Nanobody variants against a SirA-like protein

The starting design is a 125-residue nanobody (VHH) that sets its CDR2 and CDR3 loops against the strands of a SirA-like protein from Euryarchaeota. All structures and binding effects described here are computed predictions, not measurements.

Target: MNDFTELTCTNLMIKLKILLKKLAPGETLSFFATREQVDNTCAPFSSNGYQVVWDQEAENRYLVRIGK

Starting design: QVQLVESGGGLVQAGGSLRLSCAASGFTFSDYAMAWFRRAPGKEREFVAAIFGSGDFTYYADSVKGRFTISRDHAKNTVSLQMNSLRPEDTAVYYCAATESRGYNARGESSYDYWGQGTRVTVSA

Structure prediction before any mutation:
Amino acid sequence: MNDFTELTCTNLMIKLKILLKKLAPGETLSFFATREQVDNTCAPFSSNGYQVVWDQEAENRYLVRIGK
Amino acid sequence: QVQLVESGGGLVQAGGSLRLSCAASGFTFSDYAMAWFRRAPGKEREFVAAIFGSGDFTYYADSVKGRFTISRDHAKNTVSLQMNSLRPEDTAVYYCAATESRGYNARGESSYDYWGQGTRVTVSA
Repeated sequence: MNDFTELTCTNLMIKLKILLKKLAPGETLSFFATREQVDNTCAPFSSNGYQVVWDQEAENRYLVRIGK
Repeated sequence: QVQLVESGGGLVQAGGSLRLSCAASGFTFSDYAMAWFRRAPGKEREFVAAIFGSGDFTYYADSVKGRFTISRDHAKNTVSLQMNSLRPEDTAVYYCAATESRGYNARGESSYDYWGQGTRVTVSA
């Protein structure tokens, strides 16, 4: 399980663009993120043809899954 | 219109099992997310389980992990909740919920736009 909570939103965006291009239908990318990262970086991918689901695991810690 | 109809509720002894079903209609696209919530007498509605995506990825409340299993039948457009090792504290009205949003908080009640009327589960000691 990847933990991206220490990345800046810019670096996370770059990493997600690379990793998500490799996804096959039915696959997901899973990682931990902060609320700020969810709101500002992860959730917006839902406007780019992805499904983005997050679930709070702890304070300021979300399990995010992104798929096609 | 989107319509959700729950079934399978009833009375069961502690330690027993029940299987709930939720039939969904009115969705024209197959990649909606589905969830179960429950409301115990005198309490707020709380998250139980959710399922999303073509890979049927799942999320569970800590209180039901290992005992409950959410699953989806894509051909019948139904979602099920298999509830095992039931306890009196599982007594509640169980609601099926759905969203057609592509970005959402799995356990957030406000993320779900469509709700069924509920099915009652009573677990006796």

Numbering is sequential along each chain and follows no antibody scheme. In CDR3, the backbones of Arg102, Tyr104 and Ala106 hydrogen-bond to those of target Val52 and Trp54, much like a neighbouring strand. Binder Asn105 rests on target Trp54, and binder Arg107 forms a salt bridge with target Asp55. In CDR2, Phe52, Phe57 and Tyr59 together cover target Thr28, Val53, Asp55 and Arg65, while CDR1 Asp31 makes a backbone hydrogen bond to target Gln51. Each round modifies the baseline, the best design so far.

1. Problem: Does the nanobody bind better with p.Ser101Gln and p.Asn105Ser? Solution: Yes, it is predicted to, and this becomes the baseline. Gln101 grazes target Gln51, where serine had no steady contact, and Ser105 keeps asparagine's packing on target Trp54. Binder Phe57 reaches target Glu27, binder Tyr59 gains hydrogen bonds to the target backbone at Val53 and Leu63, and binder Asp31 loses its bond. Neither replacement can be credited alone.

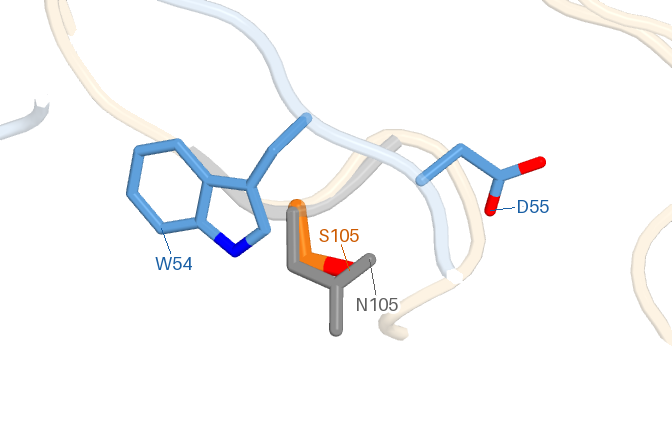
p.Asn105Ser beside target Trp54 and Asp55, with the old side chain gray, the new one orange and target residues blue. Throughout, dashed lines are the polar contacts of just the one model drawn; some don't hold up in repeat predictions, and the text doesn't count them.

2. Problem: Is binding impaired by p.Ala106Leu? Solution: Yes, severely in the prediction, so the baseline stays. Ala106 pairs with the backbone of target Trp54 and lies against target Asp55, whereas the leucine variant cannot be placed reliably. A bulkier side chain may crowd this close approach.

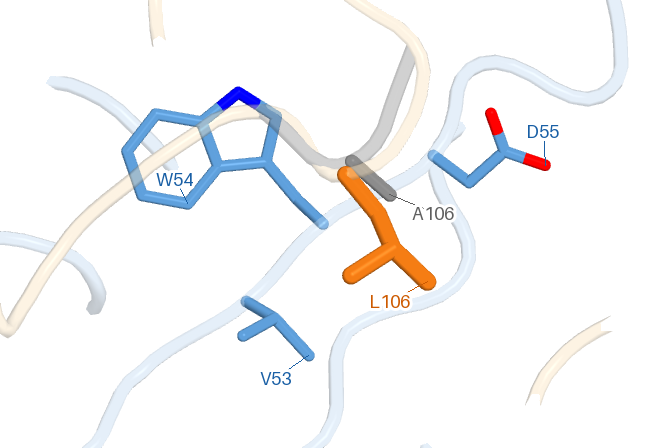
p.Ala106Leu beside target Val53, Trp54 and Asp55.

3. Problem: What would you expect from p.Gln101Leu with p.Ala106Lys? Solution: Expect much weaker binding; neither is kept. The modelled complex is too uncertain to show what becomes of the contacts with target Gln51, Trp54 and Asp55. Lysine might complement that aspartate's charge, but its length may be the obstacle, and Leu101 could share the blame.

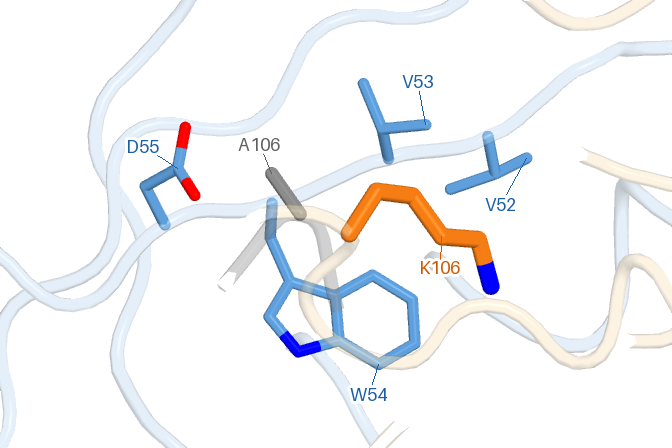
p.Ala106Lys beside target Val52 through Asp55.

4. Problem: Does the nanobody bind better with p.Gln101Asp? Solution: No, predicted binding is far worse, and Gln101 stays. Glutamine only brushes target Gln51, yet the shorter, negatively charged aspartate leaves no dependable binding arrangement. So light a contact does not explain so large a loss.

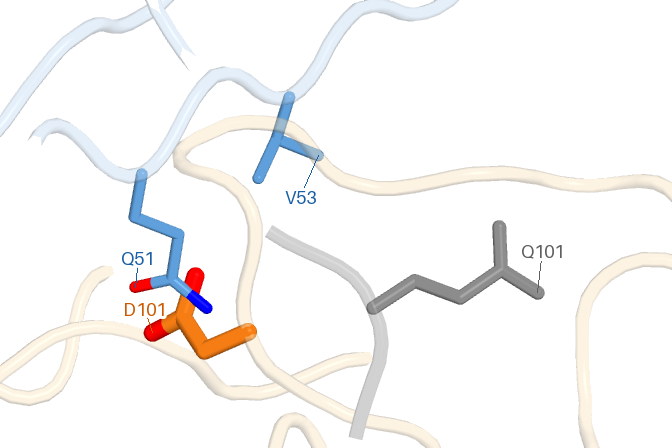
p.Gln101Asp overlaid on the earlier pose, near target Gln51 and Val53.

5. Problem: Is binding impaired by p.Ser105Phe? Solution: Yes, the computed loss is large, and serine remains. Ser105 sits against target Trp54, but with phenylalanine the nanobody's position becomes uncertain. Aromatic rings often pack well together; here there may be room only for something compact, such as serine or asparagine.

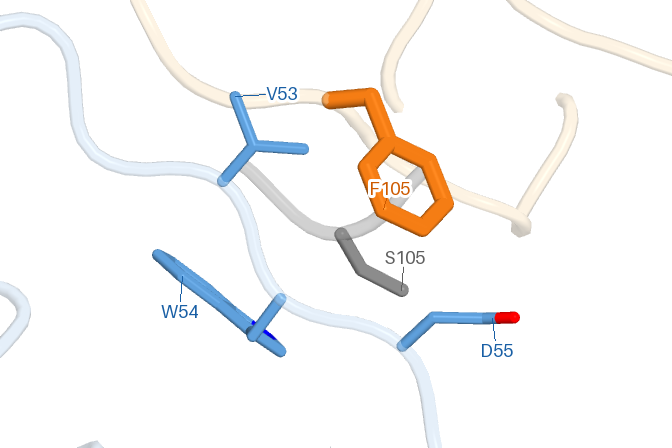
p.Ser105Phe overlaid on the earlier pose, near target Val53, Trp54 and Asp55.

6. Problem: What would you expect from p.Phe52Ser, p.Tyr59Phe and p.Arg102Thr together? Solution: Expect stronger binding; all three enter the baseline. Ser52 gives up phenylalanine's packing on target Gln51, Val53 and Arg65, merely skimming the first. Phe59 still covers target Val53, Asp55 and Arg65 but loses tyrosine's hydrogen bonds. Thr102 keeps the backbone pairing with target Val52 and exchanges arginine's packing for a hydrogen bond to the backbone of target Ser46. That bond may help, though this round cannot isolate it.

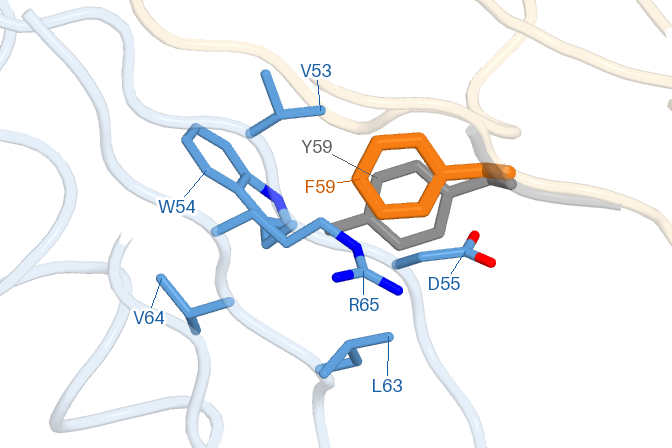
p.Tyr59Phe among target Val53, Asp55, Leu63 and Arg65.

7. Problem: Does the nanobody bind better with p.Ala106Val? Solution: No, it is predicted to bind worse, and alanine stays. Valine retains the contacts with target Trp54 and Asp55 and adds target Val53, while binder Phe57 loses a contact with target Ile66 gained in round 6. The branched side chain may strain the fit despite its extra packing.

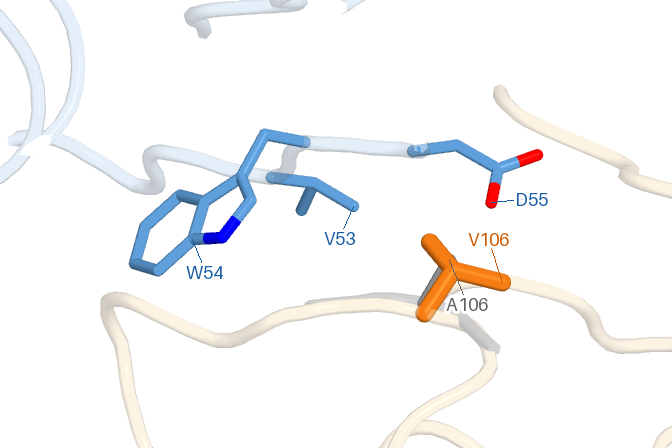
p.Ala106Val beside target Val53, Trp54 and Asp55.

8. Problem: Is binding impaired by p.Arg107Thr? Solution: Yes, modelled binding falls sharply, so the baseline holds. Arg107 lies against target Asp55 and forms a salt bridge with it, while the threonine variant has no convincing placement. Threonine lacks both reach and positive charge, which suggests that this pairing anchors the loop.

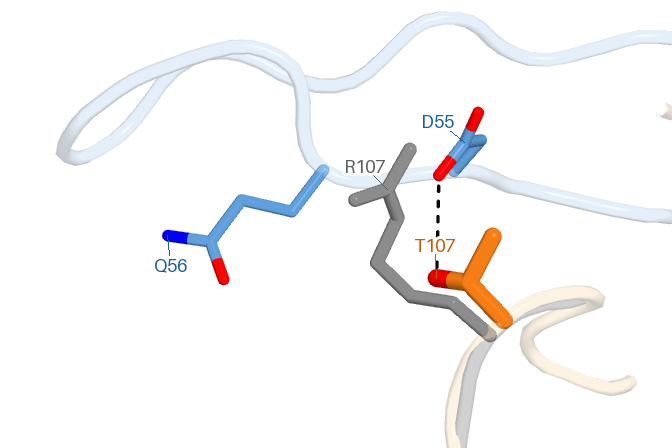
p.Arg107Thr near target Asp55 and Gln56.

9. Problem: What would you expect from p.Ser52Thr, p.Asp56His and p.Thr102Leu? Solution: Expect far weaker binding; none carries forward. Binder position 52 moves its faint contact from target Gln51 to Val53. His56 settles on target Gly26, which aspartate only grazed, and binder Phe57 leaves target Ile66. Leu102 keeps the backbone pairing and lies against target Ser46, Gly49 and Gln51, but loses the hydrogen bond to Ser46, one plausible cost among these changes.

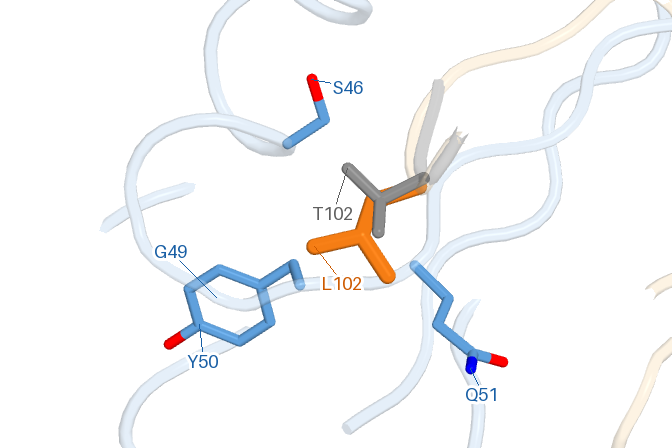
p.Thr102Leu beside target Ser46, Gly49, Tyr50 and Gln51.

10. Problem: Does the nanobody bind better with p.Phe59Tyr? Solution: Yes, predicted binding improves, and tyrosine returns to the baseline. The ring stays on target Val53 and Asp55, and a hydrogen bond to target Arg65 appears, although binder Phe57 loses target Ile66. The hydroxyl probably supplies the benefit, suggesting that the gain in round 6 comes from one or both of its other replacements.

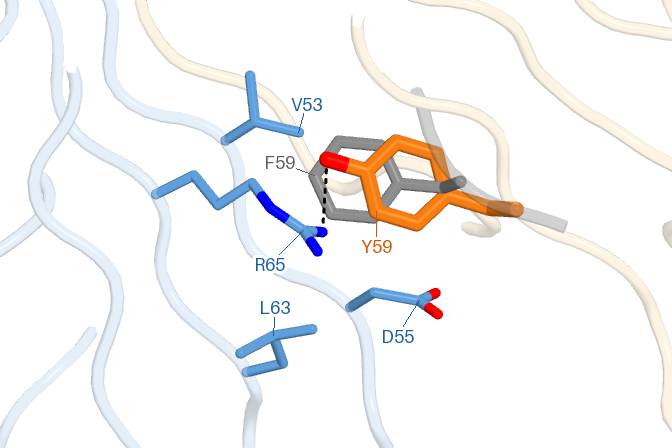
p.Phe59Tyr among target Val53, Asp55, Leu63 and Arg65.

11. Problem: Is binding impaired by p.Thr102Asn with p.Ser105Phe? Solution: Yes, heavily in the prediction, and both are dropped. The baseline residues engage target Ser46, Gln51, Val52 and Trp54, but the variant yields no trustworthy complex. Since Phe105 does comparable harm alone in round 5, little can be inferred about Asn102.

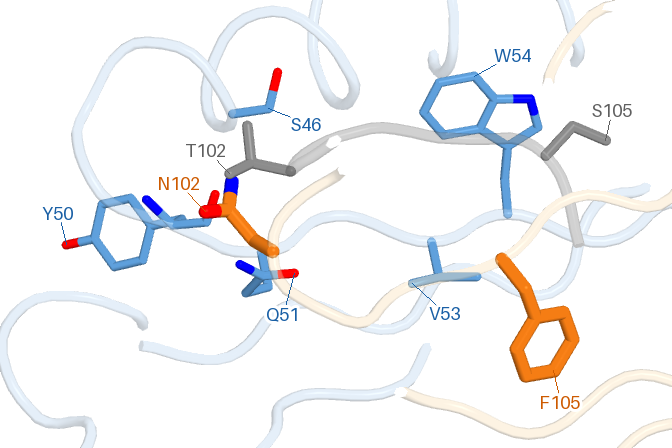
p.Thr102Asn and p.Ser105Phe overlaid on the earlier pose, near target Ser46, Gln51 and Trp54.

12. Problem: What would you expect from p.Tyr59Gln? Solution: Expect much weaker binding, so Tyr59 stays. Glutamine still hydrogen-bonds to target Arg65 but no longer covers target Val53 and Asp55. Binder Ala106 loses its backbone bond and packing, and binder Thr102 leaves target Gln51; new contacts from binder Phe57 and Thr58 do not compensate. The ring appears to help seat CDR3 as well.

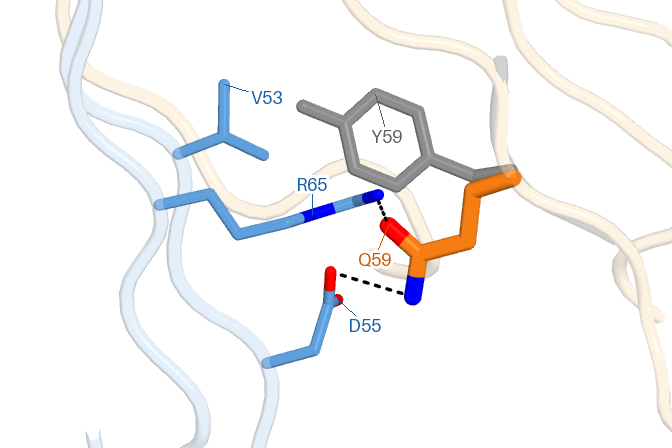
p.Tyr59Gln near target Val53, Asp55 and Arg65, with the old binder overlaid on the new pose.

13. Problem: Does the nanobody bind better with p.Thr102Asp, p.Tyr104Gln and p.Ala106Lys? Solution: No, computed binding is far worse, and the baseline stands. All three original residues pair with the target backbone at Val52 or Trp54, and the variant cannot be positioned with confidence. Losing tyrosine's packing on target Val53 or crowding the alanine site could contribute, but the effects are inseparable.

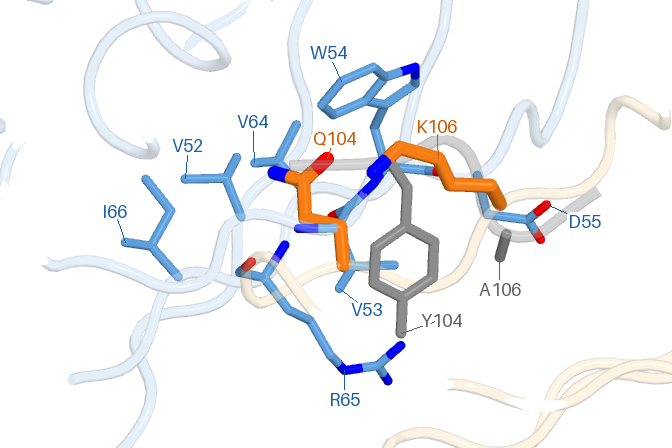
p.Tyr104Gln and p.Ala106Lys overlaid on the earlier pose, near target Val52 through Asp55 and Arg65.

14. Problem: Is binding impaired by p.Thr102Lys with p.Ala106Leu? Solution: Yes, greatly as modelled, and neither is retained. Both positions keep their backbone pairing, but their contacts with target Ser46, Gln51 and Asp55 disappear. The nanobody shifts: its Phe57 trades target Arg65 for Gly67, and its Tyr59 loses its packing on target Asp55 and bond to Arg65. Larger CDR3 side chains seem to displace CDR2 too.

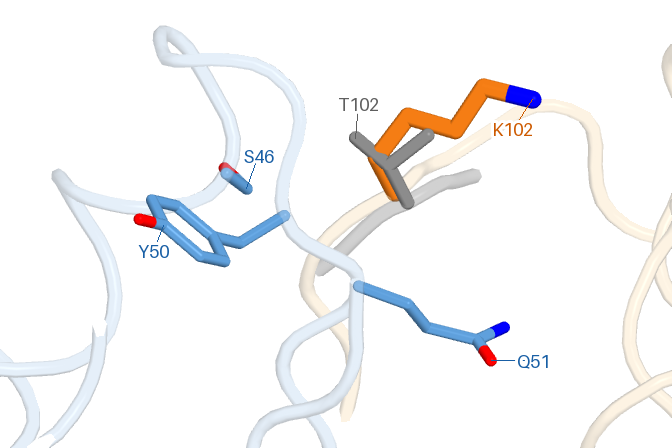
p.Thr102Lys near target Ser46, Tyr50 and Gln51.

15. Problem: What would you expect from p.Phe57Glu, p.Thr102Leu and p.Ser105Trp? Solution: Expect far weaker binding, leaving the baseline unchanged. No reliable arrangement emerges. The replacements remove a ring lying on target Thr28 and Arg65, remove a hydroxyl near target Ser46, and add bulk beside target Trp54. Any of these could be responsible.

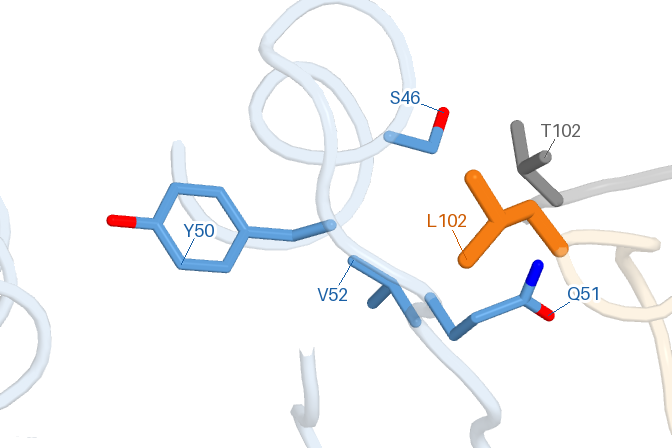
p.Thr102Leu overlaid on the earlier pose, near target Ser46, Tyr50, Gln51 and Val52.

16. Problem: Does the nanobody bind better with p.Tyr59Phe, p.Gly103Asp and p.Tyr104Ile? Solution: No, it is predicted to bind far worse, and none is adopted. Its placement is unresolved. Phe59 lacks the hydroxyl for target Arg65, Asp103 adds charge and bulk where glycine skims target Ser46, Val52 and Trp54, and Ile104 removes a ring from target Val53. Only the first has a separately tested cost, in round 10.

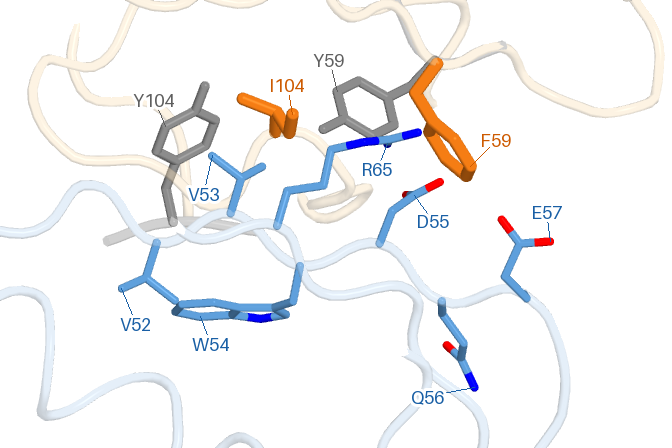
p.Tyr59Phe and p.Tyr104Ile overlaid on the earlier pose, near target Val52 through Glu57 and Arg65.

The best design is that of round 10, with a confidently modelled interface and far better predicted binding than the start. It carries p.Phe52Ser, p.Ser101Gln, p.Arg102Thr and p.Asn105Ser.

Final design: QVQLVESGGGLVQAGGSLRLSCAASGFTFSDYAMAWFRRAPGKEREFVAAISGSGDFTYYADSVKGRFTISRDHAKNTVSLQMNSLRPEDTAVYYCAATEQTGYSARGESSYDYWGQGTRVTVSA

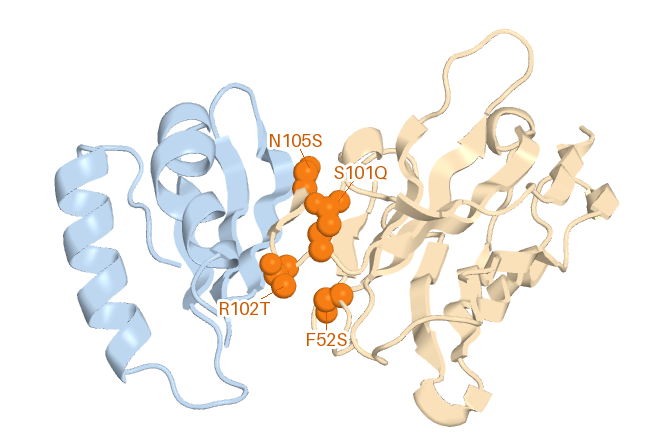
The final complex, with the target pale blue, the binder pale orange and side chains that differ from the start as orange spheres.

The predictions favor a binder whose CDR3 positions 102, 104 and 106 pair with the target backbone at Val52 and Trp54. Along that stretch they prefer a small alanine at 106, a compact residue such as serine at 105, and a long, positive arginine at 107 for target Asp55. Threonine at 102, bonding to target Ser46, and tyrosine at 104, lying on target Val53, also appear suitable, though neither is tested alone.

In CDR2, they favor tyrosine at 59, with its ring on target Val53 and Asp55 and its hydroxyl toward target Arg65. Binder Phe57 adds packing on target Thr28 and Arg65, though its separate worth is untested. The changes they most clearly disfavor in the binder are added bulk at 105 or 106, aspartate at 101, and loss of either the ring at 59 or the salt bridge at 107.